The target is a type II secretion system protein GspE N-terminal domain-containing protein from an Omnitrophica bacterium.

Target sequence: MVYSRREIISKKQLFGQILLKRGLITDEQLRDALEAQKKYGGVLGEILVKLGYLTERDVVVALIVQCGFPYIAVNKYDIDPKVLTLLSEEKAKQFNAIPLDKVGDVLSVVMANPLDIATIEEIEKITNCKVATFIATKTEIEEAIKRCYSKKE

Starting minibinder sequence: FSDEELKEHYKQYLSQLVEEVENIDPEEFRKMMNEEFDKAESIADAIFVFIKLFRIVLKKIAKQ

Predicted structure:
């Protein structure tokens, strides 16, 4: 279930259709979100949340159930400080991501948007690691960043 | 997620993952996995068990 870039691209292209198939949004709601995305940019899931059509939890559940990303309740786990140093607090906030664990050249990262290939590629470049992606809500990740990085100064 | 829902989520994920790994006997892994998750008494324990087992899988993949 560790996904290649090609598999992530495929899942990204199908995400809107997955939401429709699950009955989480209507055709009209998806069209509204796609129009907003075209006009203002942004990530489809976040746009749907901002428009009030989905909650953060709804987006996460869809990514877990339909796309197969493992969920980590990252607020409830103490991350090894040595792992945290691989990605600066500034980058963690920018990417909505927090490093979880490292084994060899594989870095496990908890992300709010695990379908964001560009961000994954930037993390791989910065850390010189292959990234395995996990998911938590944006709120959980923000809270984890505050807790984990504020103690290391 | 409740403790039990999270454990089941992790067990399902790991079970599917090890079927794709040549160096792992799926039945031996599932036995160990069930024993480890049975010992977990909290959400934090369940996450720790998951990370421990995921490390084992990653190390086995590296040897392929």
């Amino acid at each position: 279930m560790v996904y290649s870039r090609r598999e992530i691209i495929s899942k990204k292209q199908l995400f809107g259709q997955i939401l429709l198939k699950r009955g989480l949004i209507t055709d009209e709601q998806l069209r509204d979100a796609l129009e907003a995305q075209k006009k203002y940019g942004g990530v489809l899931g976040e746009i749907l949340v901002k428009l009030g059509y989905l909650t953060e939890r709804d987006v996460v559940v869809a990514l877990i159930v339909q796309c197969g990303f493992p969920y980590i309740a990252v607020n409830k786990y103490d991350i090894d400080p040595k792992v945290l140093t691989l990605l600066s607090e500034e980058k963690a906030k920018q990417f909505n991501a927090i490093p979880l664990d490292k084994v060899g050249d594989v870095l496990s990262v908890v992300m709010a948007n695990p379908l964001d290939i560009a961000t994954i590629e930037e993390i791989e470049k910065i850390t010189n690691c292959k990234v395995a992606t996990f998911i938590a809500t944006k709120t959980e990740i923000e809270e984890a960043i505050k807790r984990c990085y504020s103690k290391k100064e | 997620f409740s403790d039990e829902e999270l454990k089941e989520h992790y067990k399902q994920y790991l079970s599917q993952l090890v079927e794709e790994v040549e160096n792992i006997d799926p039945e031996e892994f599932r036995k160990m996995m069930n024993e480890e998750f049975d010992k977990a008494e909290s959400i934090a324990d369940a996450i720790f068990v998951f990370i421990k087992l995921f490390r084992i899988v990653l190390k086995k993949i590296a040897k392929q």

All structures and effects on binding described here are computed, not measured, and may be mistaken.

The first mutant combines E20K in the binder's helix 1 with I47Q in helix 3, and computed binding goes up. E20 has no steady partner, whereas the lysine forms a hydrogen bond to the backbone of target V2. I47 lies against target I72, A73 and Y77; the glutamine gives up Y77, keeps the other two and hydrogen bonds to the A73 backbone. Either new bond could account for the gain, since neither swap is tested alone. Both are carried forward in the running best.

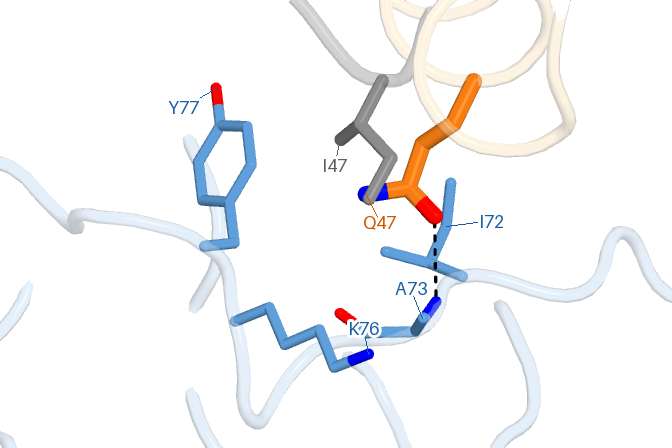
I47Q beside target I72, A73, K76 and Y77, with the old side chain in gray, the new one in orange and target residues in blue. Dashes in these pictures mark polar contacts in a single prediction; the text goes by what most predictions agree on, which may be fewer bonds.

F1M, in the loop that begins the binder, comes out ahead in the prediction. The phenylalanine touches I64 and V65 of the target, while the methionine touches only I64. The contacts alone do not explain the gain, though a slender, flexible chain may settle against this target helix more easily than a rigid ring. The swap joins the running best.

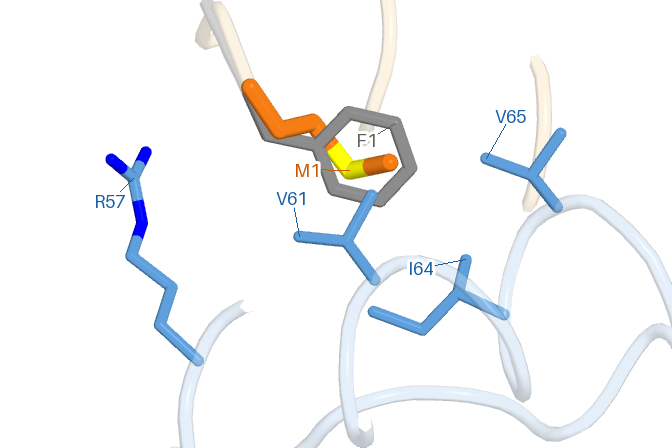
F1M with target residues R57, V61, I64 and V65.

With F50L in helix 3, the binder is predicted to bind more tightly. The ring reaches target P70, I72 and F134, and the leucine retains only P70. Elsewhere, binder I51 gains target F134, binder F48 meets target Y77, and binder H9 hydrogen bonds to the backbone of target G68. A smaller hydrophobic side chain may let its neighbours seat better. The running best now carries F1M, E20K, I47Q and F50L.

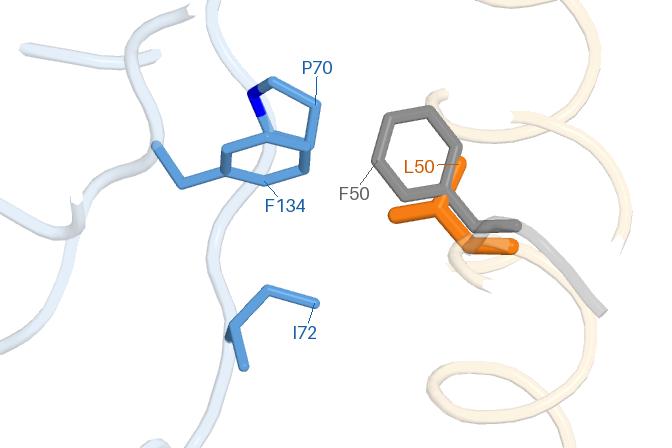
F50L next to P70, I72 and F134 of the target.

R55H, also in helix 3, sends computed binding sharply down. The arginine rests against target D101 and V103 and forms a salt bridge with the aspartate. Histidine still touches V103 and hydrogen bonds to D101, but it is shorter and mostly uncharged at neutral pH. A hydrogen bond appears to be a poor substitute for the charge pair, and the arginine stays.

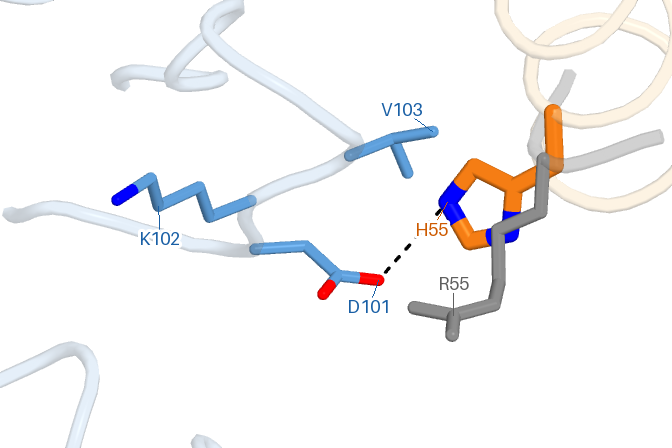
R55H facing target D101, K102 and V103.

A mutant pairing Y13R in helix 1 with K59W in helix 3 comes out far behind in the prediction. Y13 lies on target P70, whereas the arginine moves to target M1 and G68. At binder position 59, lysine and tryptophan alike only graze target V103. The lost ring against proline is a plausible cause, but this mutant cannot separate the swaps. Neither is kept.

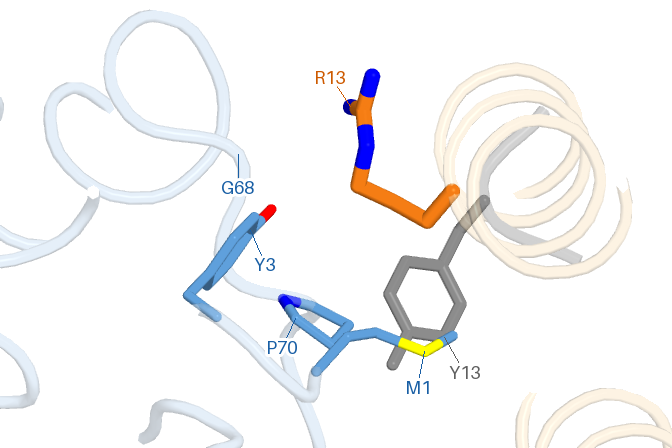
Y13R among target residues M1, Y3, G68 and P70.

The helix 1 mutant H9I is predicted to bind much more weakly than the running best. The histidine touches target I64 and hydrogen bonds to the G68 backbone. Isoleucine keeps I64 and adds target V65, but loses the bond, while binder L50 and I51 part from target P70 and L100, respectively. A side chain that branches close to the backbone may fit badly where a flat ring lies comfortably.

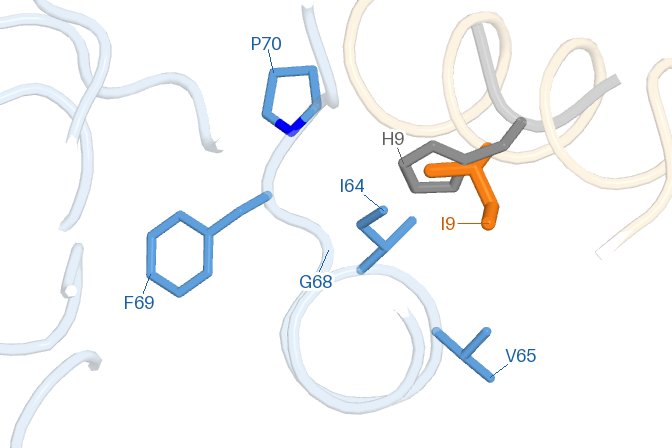
H9I alongside target I64, V65, G68, F69 and P70.

F48A in helix 3 leaves computed binding about the same. The phenylalanine leans on target Y77, which the alanine scarcely reaches, and binder I51 also loses its contact with target F134. Removing a whole ring at so little cost suggests that its contact with Y77 contributes little. With no gain from the swap, the running best keeps F48.

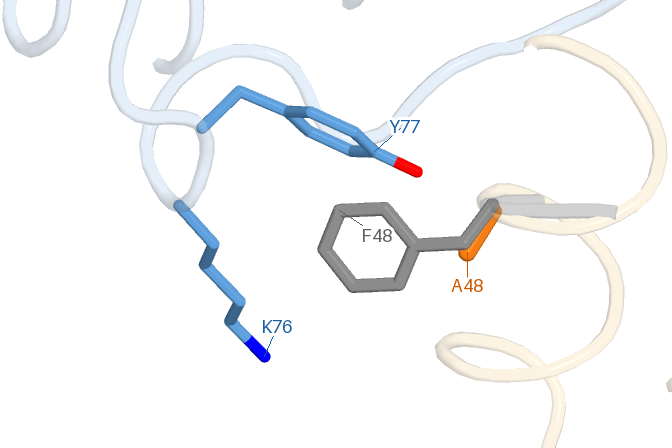
F48A near K76 and Y77 of the target.

When Q47W and L58W are made together in helix 3, computed binding falls steeply. In the running best, Q47 touches target I72 and bonds to the A73 backbone, while L58 sits against target V103 and V106. The mutant cannot be placed on the target with confidence, so there are no new contacts to interpret. One or both tryptophans may be too bulky, and the pair is dropped.

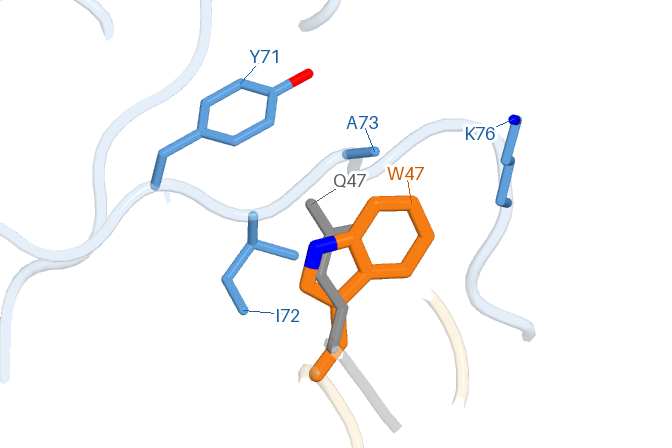
Q47W with target Y71, I72, A73 and K76.

L6E, early in helix 1, puts the binder far behind in the prediction. The leucine lies against target Y71, but the glutamate hardly touches it. An aromatic side chain offers a good surface for an aliphatic partner, whereas a carboxylate is costly to draw out of water. The loss probably reflects that mismatch, and L6 remains.

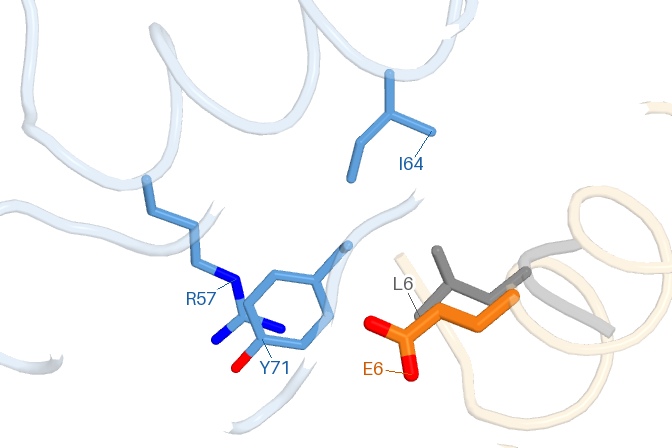
L6E and the target residues R57, I64 and Y71.

H9F comes out roughly level with the running best in the prediction. Phenylalanine cannot make the histidine's hydrogen bond to target G68, but it keeps target I64 and spreads along the loop residues G68, F69 and P70. Read beside H9I, this suggests that a flat ring suits the site, and that broader contact with the loop can stand in for the bond. The histidine is retained.

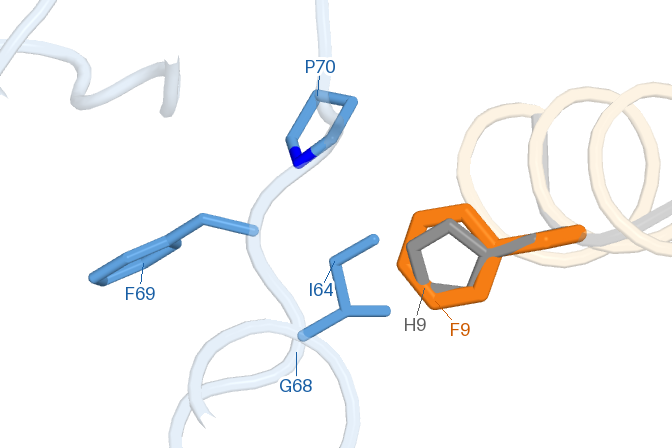
H9F beside target I64, G68, F69 and P70.

M1L, at the binder's N terminus, is predicted to bind more weakly. The methionine touches target I64, and the leucine touches V65 as well, as the original phenylalanine does. Meanwhile binder H9 loses its bond to target G68, and binder Y10 and L50 leave target P70. Methionine has now come out ahead of both a ring and a branched chain, consistent with a preference for flexibility here.

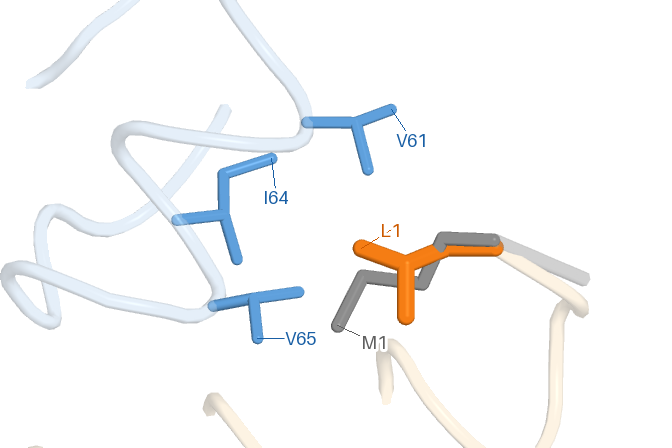
Binder M1L with target V61, I64 and V65.

Y13F removes a hydroxyl from helix 1, and computed binding goes down. Both rings lie on target P70, and the tyrosine shows no steady hydrogen bond to the target, so the local contacts leave the result unexplained. The effect may be indirect, since binder H9 loses its bond to target G68, and binder F48 and L50 lose target Y77 and P70, respectively. The tyrosine stays.

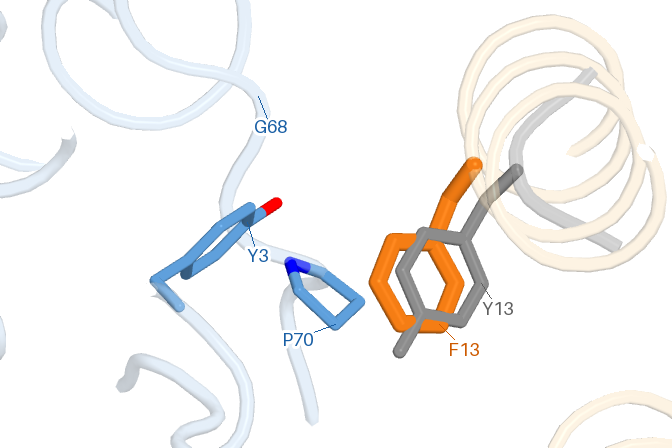
Y13F near target residues Y3, G68 and P70.

The mutant Y10P, in helix 1, falls far behind in the prediction. The tyrosine both touches target P70 and hydrogen bonds to the backbone of target Y71, while the proline makes no lasting contact. Proline also lacks the amide hydrogen that a helix uses for its internal bonds. The swap may therefore remove an anchor and distort the helix that carries it.

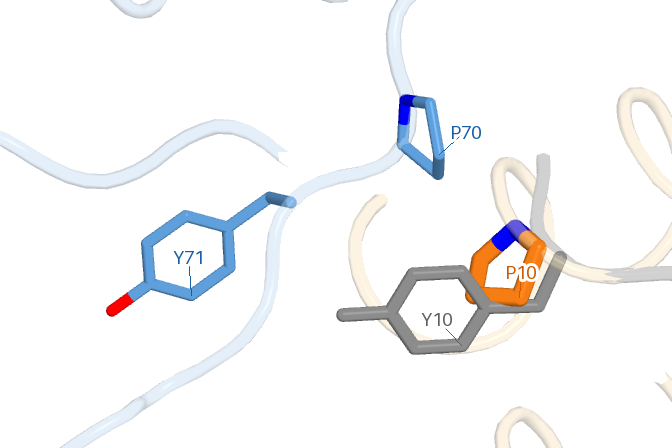
Y10P next to target P70 and Y71.

With L50Y in helix 3, computed binding drops a long way. The leucine touches only target P70, whereas the tyrosine also reaches I72 and F134, just as the earlier phenylalanine does. Binder H9 loses its bond to target G68, and binder Y10 and I51 lose target P70 and L100, respectively. Both aromatic residues thus touch more of the target yet fare worse than leucine, perhaps because their bulk holds neighbouring side chains away.

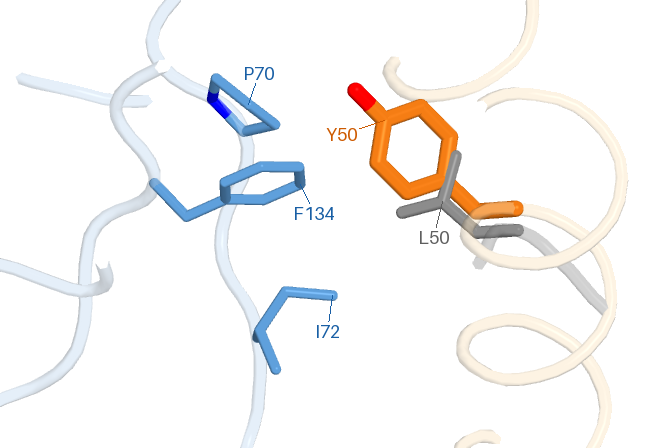
L50Y among target P70, I72 and F134.

Combining L6A and Y13W in helix 1 gives a mutant predicted to bind far more weakly. The alanine loses the leucine's contact with target Y71 and finds no other. The tryptophan keeps target P70, adds F134 and hydrogen bonds to Y3. The result for L6E makes the loss of Y71 a reasonable suspect, but the larger ring could also be responsible. Neither swap is carried forward.

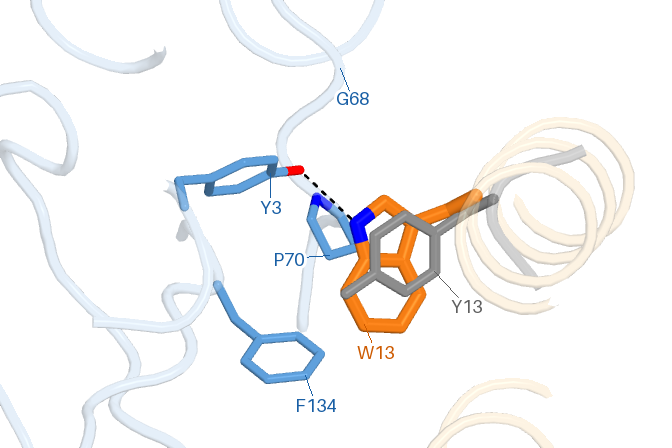
Y13W with Y3, G68, P70 and F134 of the target.

L58F, toward the end of helix 3, lowers computed binding greatly. The phenylalanine keeps the leucine's partners, target V103 and V106, and adds A132. Elsewhere binder I51 loses target F134, and binder H9 its bond to target G68. These changes do not clearly account for so large a drop, though a rigid ring may sit less well than leucine on these target strands.

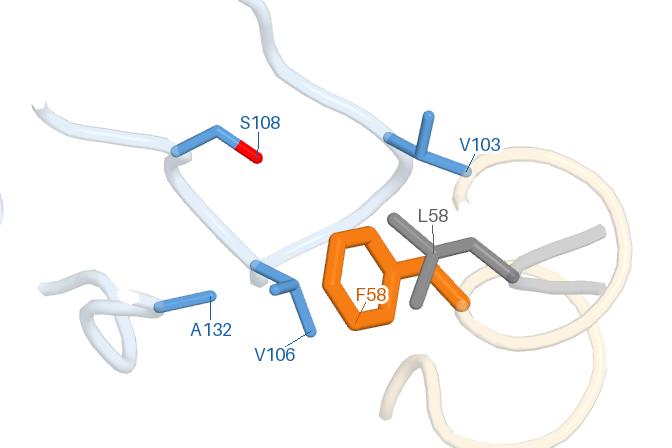
L58F facing target V103, V106, S108 and A132.

Y13R, made on its own, comes out far behind the running best in the prediction. Here the arginine keeps the tyrosine's contact with target P70, and also touches and hydrogen bonds to target Y3. The swap is therefore damaging even without K59W. Aromatic rings stack well on proline, and a flexible, charged chain may be unable to replace that interaction, which would fit the milder loss with Y13F.

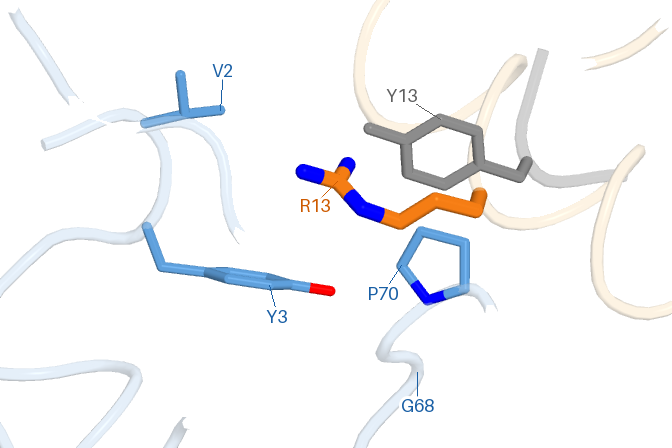
Y13R beside target V2, Y3, G68 and P70.

R55I is predicted to bind much more weakly. The isoleucine keeps the arginine's contact with target V103 but has nothing to offer D101, and the whole binder shifts. In the new pose, binder D3 forms a salt bridge with target K76, while binder M1 and Y10 lose target I64 and P70, respectively. The arginine's charge pair may help to hold the binder in register.

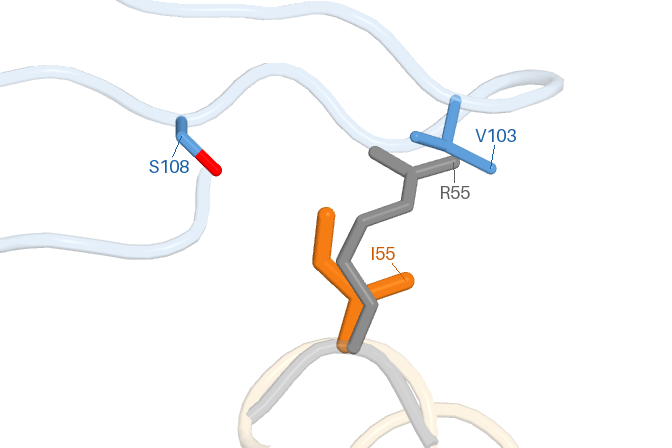
R55I with target V103 and S108, the old binder superimposed on the new pose.

R55S takes computed binding far down. The short serine loses the salt bridge to target D101 and only brushes V103. Histidine, isoleucine and serine differ widely in size and polarity, yet each gives up the charge pair and each incurs a large predicted loss. The likeliest reading is that this position needs both reach and positive charge.

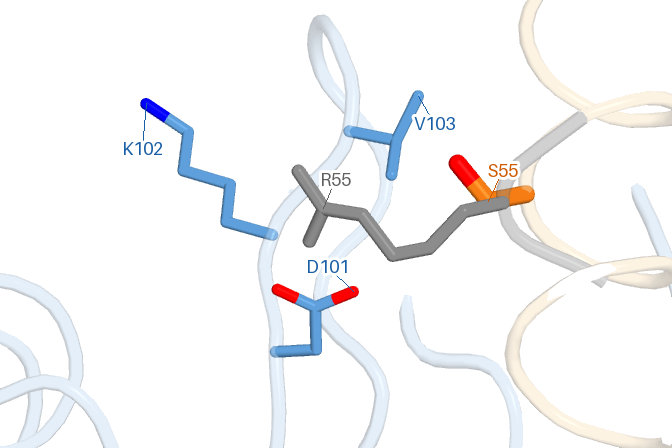
R55S opposite D101, K102 and V103 of the target.

The best design overall is the third mutant, which carries F1M, E20K, I47Q and F50L. It is predicted to bind far more tightly than the starting minibinder, and its interface is modelled with confidence.

Final sequence: MSDEELKEHYKQYLSQLVEKVENIDPEEFRKMMNEEFDKAESIADAQFVLIKLFRIVLKKIAKQ

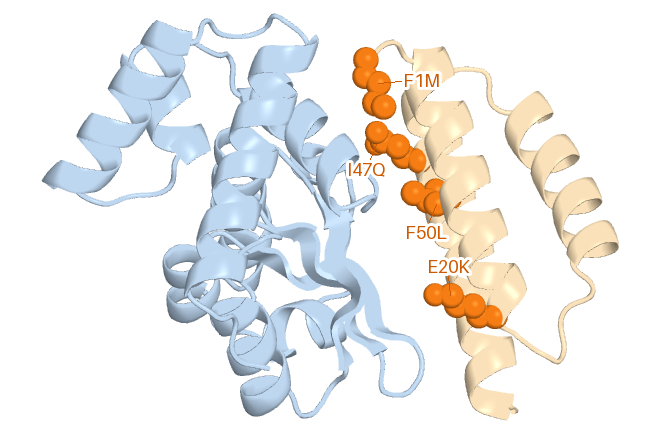
The whole final complex, with the target in pale blue, the binder in pale orange and the side chains that differ from the start as orange spheres.

The predictions favor a binder that covers the target's loop from G68 to A73 and the nearby strands with well-sized hydrophobic groups and a few polar anchors. On the helix 1 side, they favor a flexible methionine at position 1 against target I64, leucine at 6 against target Y71, and a flat ring, histidine or phenylalanine, at 9. Tyrosine is preferred at both 10 and 13, where the rings meet target P70 and binder Y10 also bonds to the target backbone.

On helix 3, the clearest preference is for arginine at 55, paired with target D101. Leucine suits position 50, against target P70, and position 58, against target V103 and V106. Glutamine at 47 bonds to the backbone of target A73, although its benefit is seen only together with lysine at 20, which has no steady contact in the final model. Binder I51 and F54 lie on hydrophobic target residues, including F134, but are untested, and the ring at 48 appears dispensable.

The changes to avoid are aromatic rings at 50 or 58, loss of the positive charge at 55, glutamate at 6, isoleucine at 9, proline at 10 and arginine at 13. Several side chains that touch more of the target lower computed binding, so the predictions seem to favor a residue that fits alongside its neighbours over one that simply reaches farther.